# A nanobody against a Mameliella Tol system protein

The target was the periplasmic component of the Tol biopolymer transport system from Mameliella.

Target sequence: MTVSPDGSEIALIARGEVFVMSTRTGATRRVTSTPTLERYVSWSPDGRSLAYASERNGTWDIVEARLTRDADTGLSGAVPVEERILVGTAEDEFSPVYAPDGGRIAYFRNRTELRVRHRGRNFGDRPARKRVQFLL

Starting nanobody (VHH), numbered sequentially rather than by an antibody scheme: QVQLAETGGGLVQPGGARTLSCAASESNINIIFWGWYRQAPGKPRELVAEIFLGGLTVYGDSLKGRFTISRDNAANTVNLQMNNLAPEDTALYYCNANILGRRQLYDYWGQGTQVTVSS

Structure prediction before any mutation:
């Protein structure tokens, strides 16, 4: 379970699905509705996106759910949210974490390789440098 | 300095029912979720139930639908309704609360209340 950057929402895993809840009202939205599992949810720094590992395609992939309209301010409401696959290889990917600027995402491949990818571009991933730190 | 106080424990006959309650000592706190856990002698603590601010609930696998968790947000209390109790339900039952501070959740535990089902 993880608190959004401004403290207004909480992302949690329940029964293998991702939910977002308002910390003020308790209004709760189910973000994922797949027959498979989701794990390792993380907030983008601007609080407008979540990244998580999903088993939906037979392997663990990194998926992002994001607000699509600039006027919307939280994922817990009845507003448009789109999912996209950020990292979808034949190998397993886990534990996504955004960089502080929100432009990159770090993750593990096969639980042992730390990888970094540009979030909004198809530059491919690369092995992490000797030291990669993202402030949580 | 939040303190949690469990009530409602005691001796009960097999097939009986009991309601446990837990209250938080402070009123202006944001309890994101409550939990009930139990521990029998010589066994690890196990999840009984959790309930989130928006009403989402999670139950431990071994309860077979006999227990119901509910919360009263205005009173800052949580209840556990236990039905059809059996000797296997004998344990020390702990209340748990996760409270939102600024941007972090803080975990609090009660001292526990004993439920004993006669054999």
């Amino acid at each position: 379970m993880t608190v959004s950057p401004d403290g207004s929402e909480i992302a949690l895993i329940a029964r293998g699905e991702v939910f977002v809840m308002s910390t003020r009202t308790g209004a709760t939205r189910r973000v994922t509705s797949t027959p498979t599992l989701e794990r390792y949810v993380s907030w983008s720094p601007d609080g407008r996106s979540l990244a998580y590992a999903s088993e939906r395609n037979g392997t663990w992939d990194i998926v992002e759910a994001r607000l699509t309209r600039d006027a919307d301010t939280g994922l817990s409401g009845a507003v448009p949210v789109e999912e996209r696959i950020l990292v979808g290889t034949a190998e397993d990917e886990f534990s996504p974490v955004y960089a502080p600027d929100g432009g990159r995402i770090a993750y593990f491949r096969n639980r042992t390789e730390l990888r970094v990818r540009h979030r909004g571009r198809n530059f491919g991933d690369r092995p992490a440098r000797k030291r990669v730190q993202f402030l949580l | 300095q939040v303190q949690l106080a469990e009530t409602g424990g005691g001796l009960v006959q097999p097939g009986g029912a009991r309601t446990l309650s837990c209250a938080a000592s402070e009123s202006n706190i944001n309890i994101i979720f409550w939990g009930w856990y139990r521990q029998a002698p010589g066994k690890p603590r196990e999840l009984v139930a959790e309930i989130f601010l928006g009403g989402l609930t999670v139950y431990g696998d071994s309860l077979k639908g006999r227990f119901t968790i509910s919360r009263d947000n205005a009173a800052n209390t949580v209840n556990l309704q236990m039905n059809n109790l059996a000797p296997e339900d004998t344990a020390l039952y702990y209340c748990n609360a996760n409270i939102l501070g600024r941007r972090q959740l803080y975990d609090y535990w009660g001292q526990g209340t004993q439920v004993t089902v006669s054999s």

All structures and outcomes below were predicted by a computational model, and none was checked by experiment.

## The CDR loops around target I10, M21 and T23

The first variant combined I32V in CDR1, L56F in CDR2 and L105I in CDR3, and was a poorer predicted binder than the starting design. Originally, binder I32 had rested against target I10, M21 and T23, binder L56 against target F19, and binder L105 against target M1, V3 and I10. The variant could not be placed reliably on the target, and the loss could not be assigned to any one mutation.

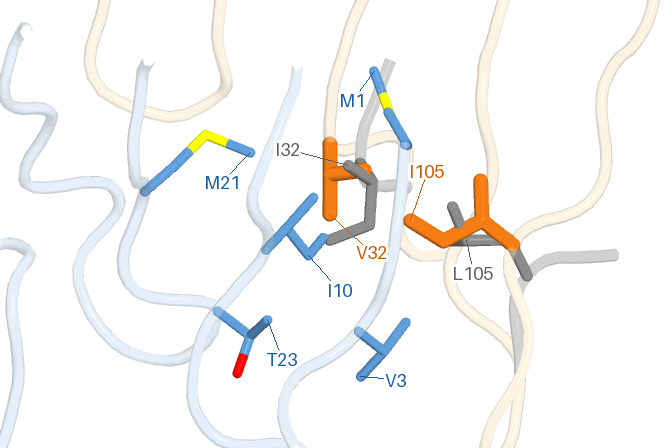
Binder L105I and I32V near target M1, V3, I10, M21 and T23, with old side chains in gray, new ones in orange and target residues in blue. The close-ups each come from a single predicted structure, whose polar contacts are dashed; the text goes by what most predictions agree on, which may be fewer bonds.

N30Q, in CDR1 of the starting design, also gave a poorer predicted binder. The asparagine had formed a hydrogen bond with the backbone of target T23. Glutamine carries the same amide one carbon farther out and may have overshot that partner, although the modelled complex was too uncertain to show this.

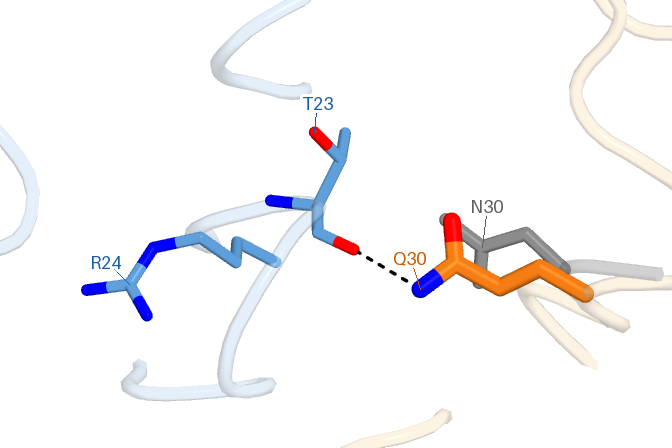
Binder N30Q beside target T23 and R24.

With I32V alone, the nanobody was again a poorer predicted binder. Valine removed a carbon from the side chain that had spanned target I10, M21 and T23. Thinner hydrophobic contact may have mattered in this background, but no dependable binding geometry emerged to confirm it.

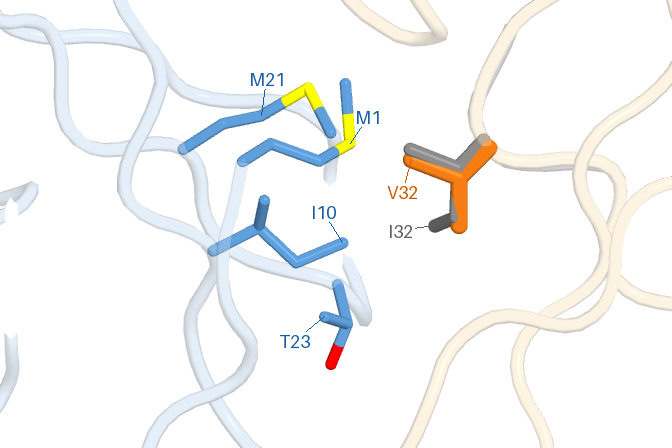
Binder I32V among target M1, I10, M21 and T23.

The CDR2 mutation G54K produced a much poorer predicted binder. Glycine had just grazed target M21, G26 and T28, and with lysine the nanobody's position became uncertain. A long, charged side chain may have lacked room so near the target, or the loop may have needed the backbone freedom of glycine.

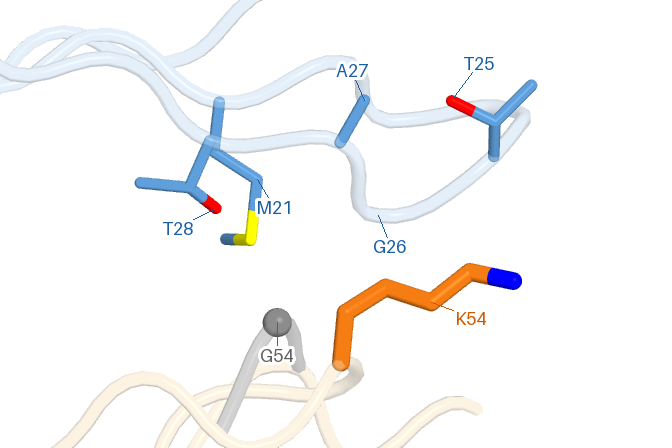
Binder G54K with target M21, T25, G26, A27 and T28.

## The tip of CDR3

R103Y made the starting design a poorer predicted binder. The arginine had lain against D6 in a target loop, where its positive charge plausibly complemented the acidic side chain. Tyrosine offered no such charge, though its own contacts could not be established.

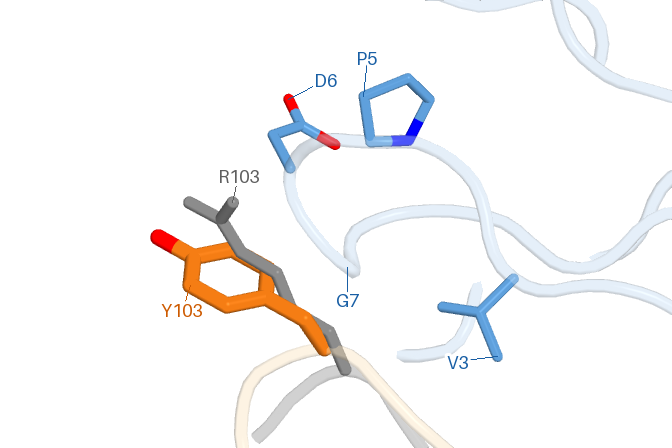
Binder R103Y near target V3, P5, D6 and G7.

Nearby in CDR3, G101R yielded a better predicted binder and replaced the starting sequence as the best design so far. Neither glycine nor arginine held a lasting contact with the target, so the contacts did not explain the gain. One possibility was that replacing a flexible glycine restrained the loop in a useful shape.

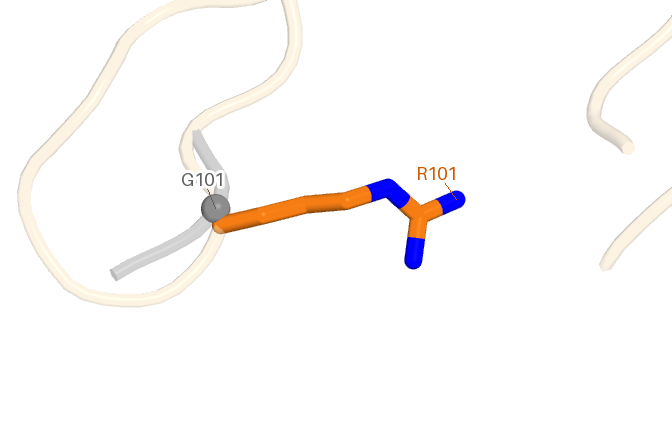
Binder G101R, with no target residue near enough to be drawn.

## CDR1 and CDR2 across the target's strands

When I32V was added to the G101R design, the result was neither a better nor a poorer predicted binder, and the mutation was not kept. Isoleucine had reached target I10 and T23, whereas valine retained only I10. Elsewhere, binder N98 came into contact with target M1. A mutation that had hurt the starting design was now tolerated, so its effect depended on the surrounding sequence.

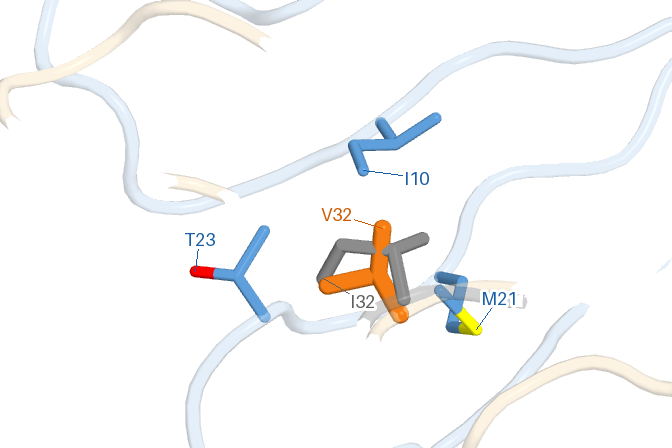
Binder I32V facing target I10, M21 and T23.

The next variant added I32V and F33K in CDR1 and L56F in CDR2 to the G101R design. It was a much better predicted binder and became the best design so far. Binder V32 kept target I10 while losing T23, and binder N98 again met target M1. Binder K33 lay against that methionine as phenylalanine had, perhaps using the hydrocarbon part of its side chain. Where binder L56 had only skimmed target L12, A14, R15 and F19, the broader phenylalanine settled against A14 and F19. Since I32V alone had made little difference, the gain presumably required F33K, L56F or both, but their shares were not separated.

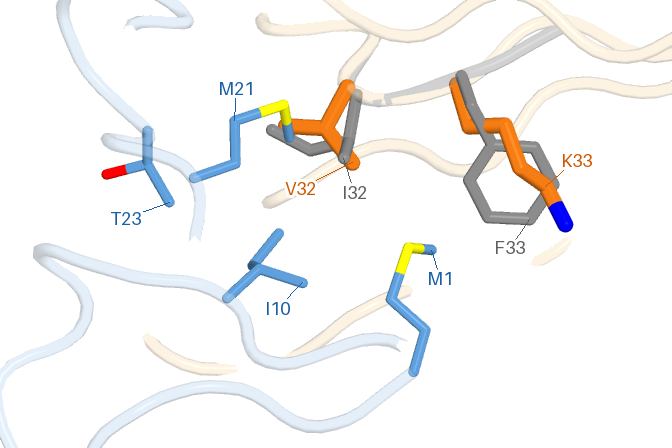
Binder I32V and F33K with target M1, I10, M21 and T23.

On this new background, L53Y in CDR2 led to a poorer predicted binder. Leucine had fitted against target M21, T23, T25 and G26. Tyrosine kept the others but lost T23, and the hydrogen bond from binder N30 to the backbone of that threonine also disappeared. The large ring may have shifted the neighboring loops enough to disturb both contacts.

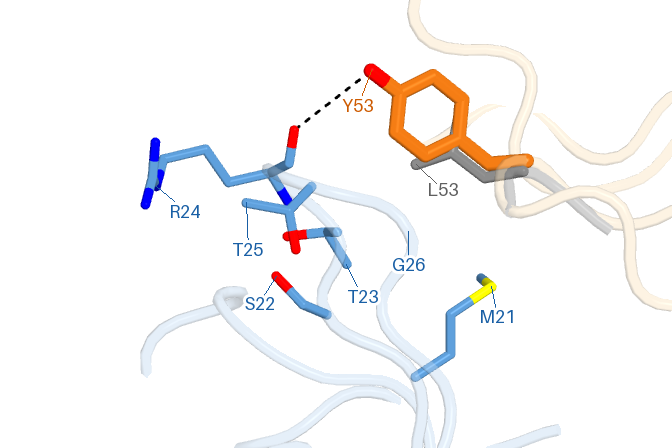
Binder L53Y along the target segment from M21 to G26.

A poorer predicted binder also came from combining V32L, L53I and R102K, one in each CDR. Binder L32 touched target T23 instead of I10, and binder I53 retained only target M21. Binder K102 gave up the arginine's faint contact with target G7, while binder K33 came away from target M1. The changes at positions 32 and 53 suggested that shape mattered even among similar aliphatic residues, though no single mutation could be blamed.

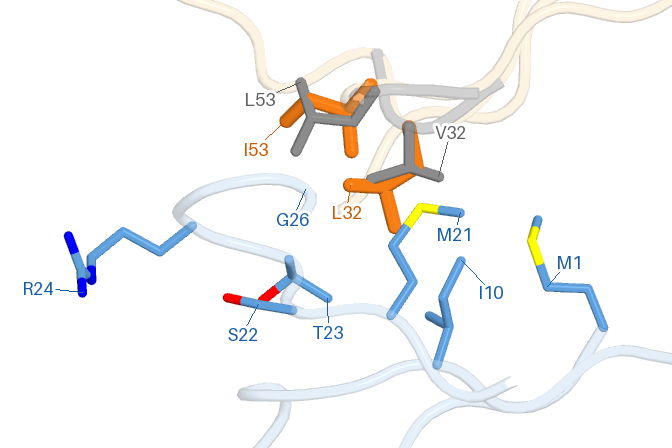
Binder L53I and V32L near target M1, I10, M21, T23 and G26.

## Hydrophobic patches at target V3 and F19

L105I in CDR3 left the nanobody about as good a predicted binder as the best design so far, and was not carried forward. Isoleucine preserved the leucine's contacts with target M1 and V3 and added I10, while binder R103 lost its contact with target G7. The patch seemed to accept either isomer, and the added contact brought no net benefit.

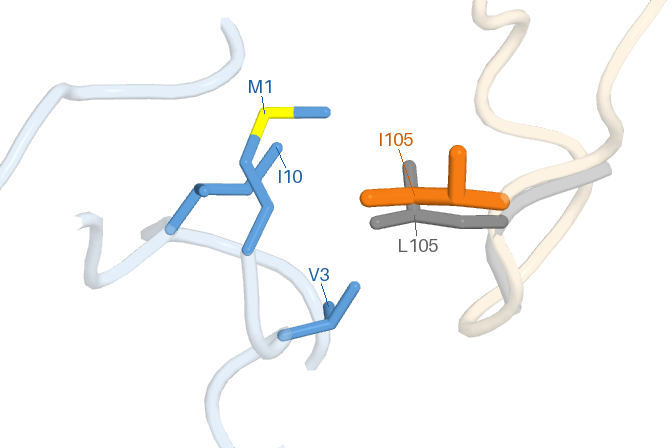
Binder L105I against target M1, V3 and I10.

F56M in CDR2 gave a better predicted binder, which became the best design so far. Phenylalanine had contacted target A14 and F19, whereas methionine engaged only F19, so the contacts alone did not account for the improvement. Sulfur can interact favorably with an aromatic ring, and the flexible, unbranched side chain may have fitted against F19 with less strain.

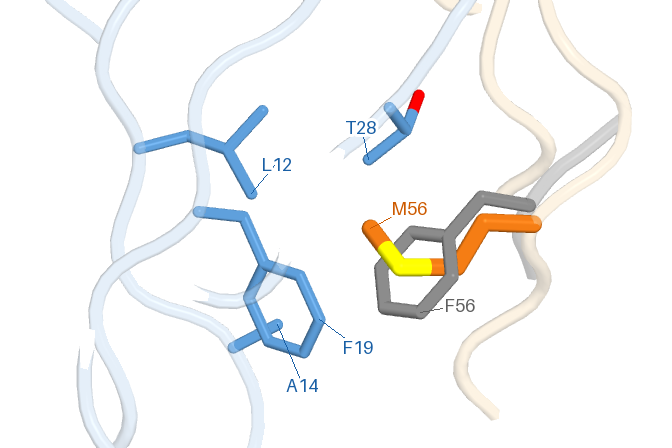
Binder F56M with target L12, A14, F19 and T28.

## The target loops at D6 and G26

Introduced into the M56 design, R103Y made a much poorer predicted binder. Here the CDR3 arginine had lain along target D6 and G7 and formed a hydrogen bond with the backbone of target P5. Tyrosine stayed against D6 and G7 but lost the bond. As the same mutation had also hurt the starting design, this loop appeared to prefer a long, positively charged hydrogen bond donor to an aromatic ring.

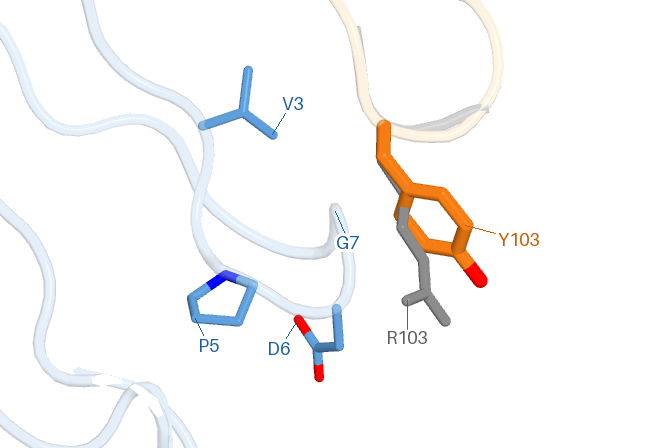
Binder R103Y beside target V3, P5, D6 and G7.

The CDR2 variant G54H was likewise a much poorer predicted binder. Glycine had only brushed target M21 and G26, while histidine lay against target G26 and T28 and formed a hydrogen bond with T28. These added contacts did not explain the decline. Taken with G54K, the result suggested that crowding or backbone strain at this position outweighed what a large side chain could gain.

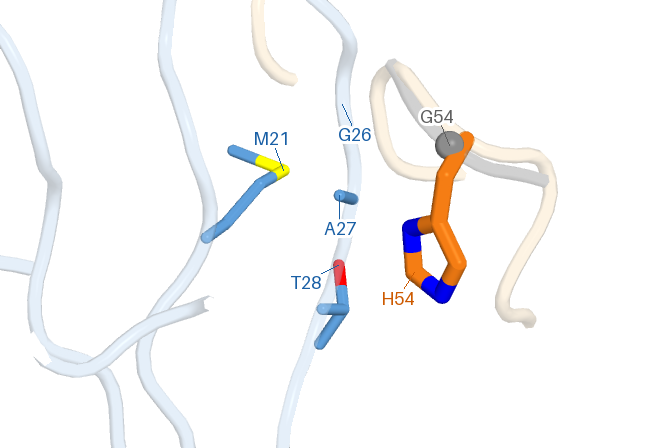
Binder G54H near target M21, G26, A27 and T28.

## Around target M1, V3 and I10

Y59F in CDR2, together with L100I and L105F in CDR3, resulted in a much poorer predicted binder than the best design so far. Binder position 59 had no persistent contact with the target in either form. Binder I100 kept target V3 but traded T23 for I10, and binder F105 spread beyond target M1 and V3 to T2 and I10. Both new CDR3 side chains thus converged on I10 and may have crowded it, although an effect of the missing tyrosine hydroxyl within the nanobody could not be excluded.

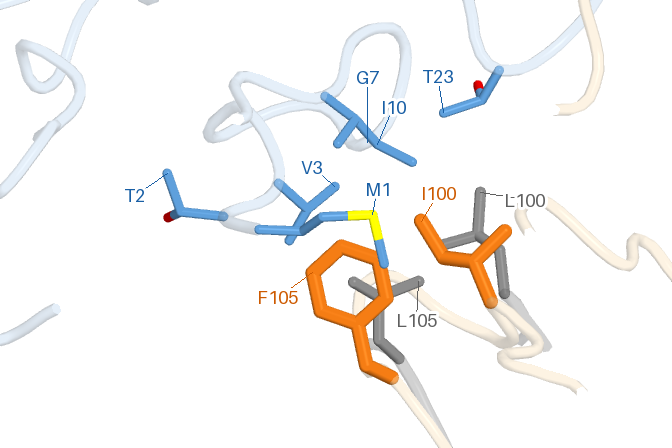
Binder L105F and L100I with target M1, T2, V3, G7, I10 and T23.

Another variant joined V32G in CDR1, V58A in CDR2 and L100I in CDR3, and it too was a much poorer predicted binder. Without a side chain, binder G32 lost target I10 and only glanced off M21. Binder I100 exchanged target V3 for I10 while keeping T23, and binder position 58 remained marginal to target A14 and R15.

The changes spread further: binder F52, L53 and N98 lost target M21, T23 and M1, respectively, while binder M56 gained target T28 and binder L105 gained target T2. Emptying position 32 may have let the interface shift, but none of these mutations was tested alone.

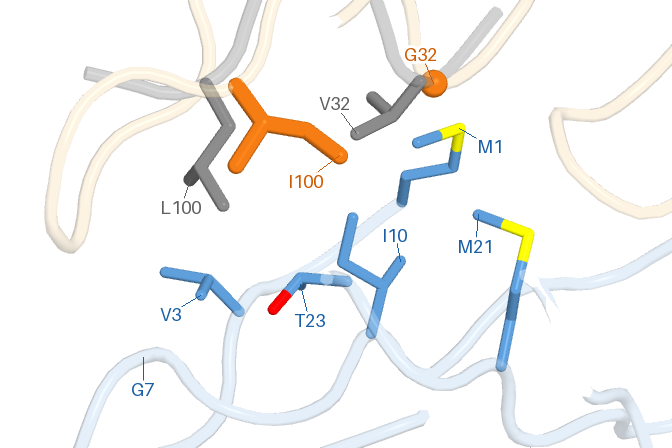
Binder L100I and V32G with target M1, V3, G7, I10, M21 and T23.

## The interface as a whole

The best design overall was the F56M variant, which differed from the start by I32V, F33K, L56M and G101R. It was a much better predicted binder than the starting nanobody, and its interface was modelled with confidence.

Final sequence: QVQLAETGGGLVQPGGARTLSCAASESNINIVKWGWYRQAPGKPRELVAEIFLGGMTVYGDSLKGRFTISRDNAANTVNLQMNNLAPEDTALYYCNANILRRRQLYDYWGQGTQVTVSS

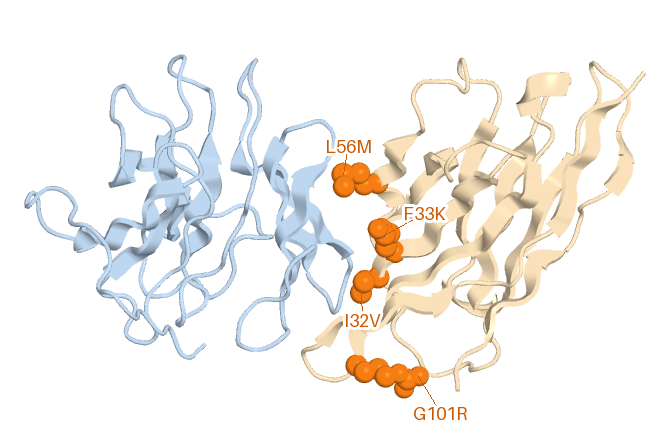
The whole final complex, with the target in pale blue, the binder in pale orange and the side chains that differ from the start as orange spheres.

For this target, the predictions favored a largely hydrophobic interface built from all three CDRs. Binder V32 covered target I10, binder F52 covered target M1, L12 and M21, and binder L53 covered target M21, T23 and G26. Methionine at binder position 56 suited target F19 better than phenylalanine did. In CDR3, binder L100 bridged target V3 and T23, and either leucine or isoleucine at position 105 served against target M1 and V3. Binder K33 and N98 also bordered target M1.

Around this core, the predictions favored polar side chains able to reach the target's backbone: asparagine at binder position 30 for target T23, and arginine at position 103 for target P5, beside the acidic D6. They also preferred glycine at binder position 54 and arginine at 101, although neither made substantial contact.

They disfavored large side chains at binder position 54, tyrosine at 53 or 103, and glutamine at 30, along with combinations that put glycine or leucine at 32, isoleucine at 53 or 100, or phenylalanine at 105. In general, the better predicted binders kept closely fitting hydrophobic side chains and their hydrogen bonds to the target's backbone, and extra contacts alone were no guide to improvement.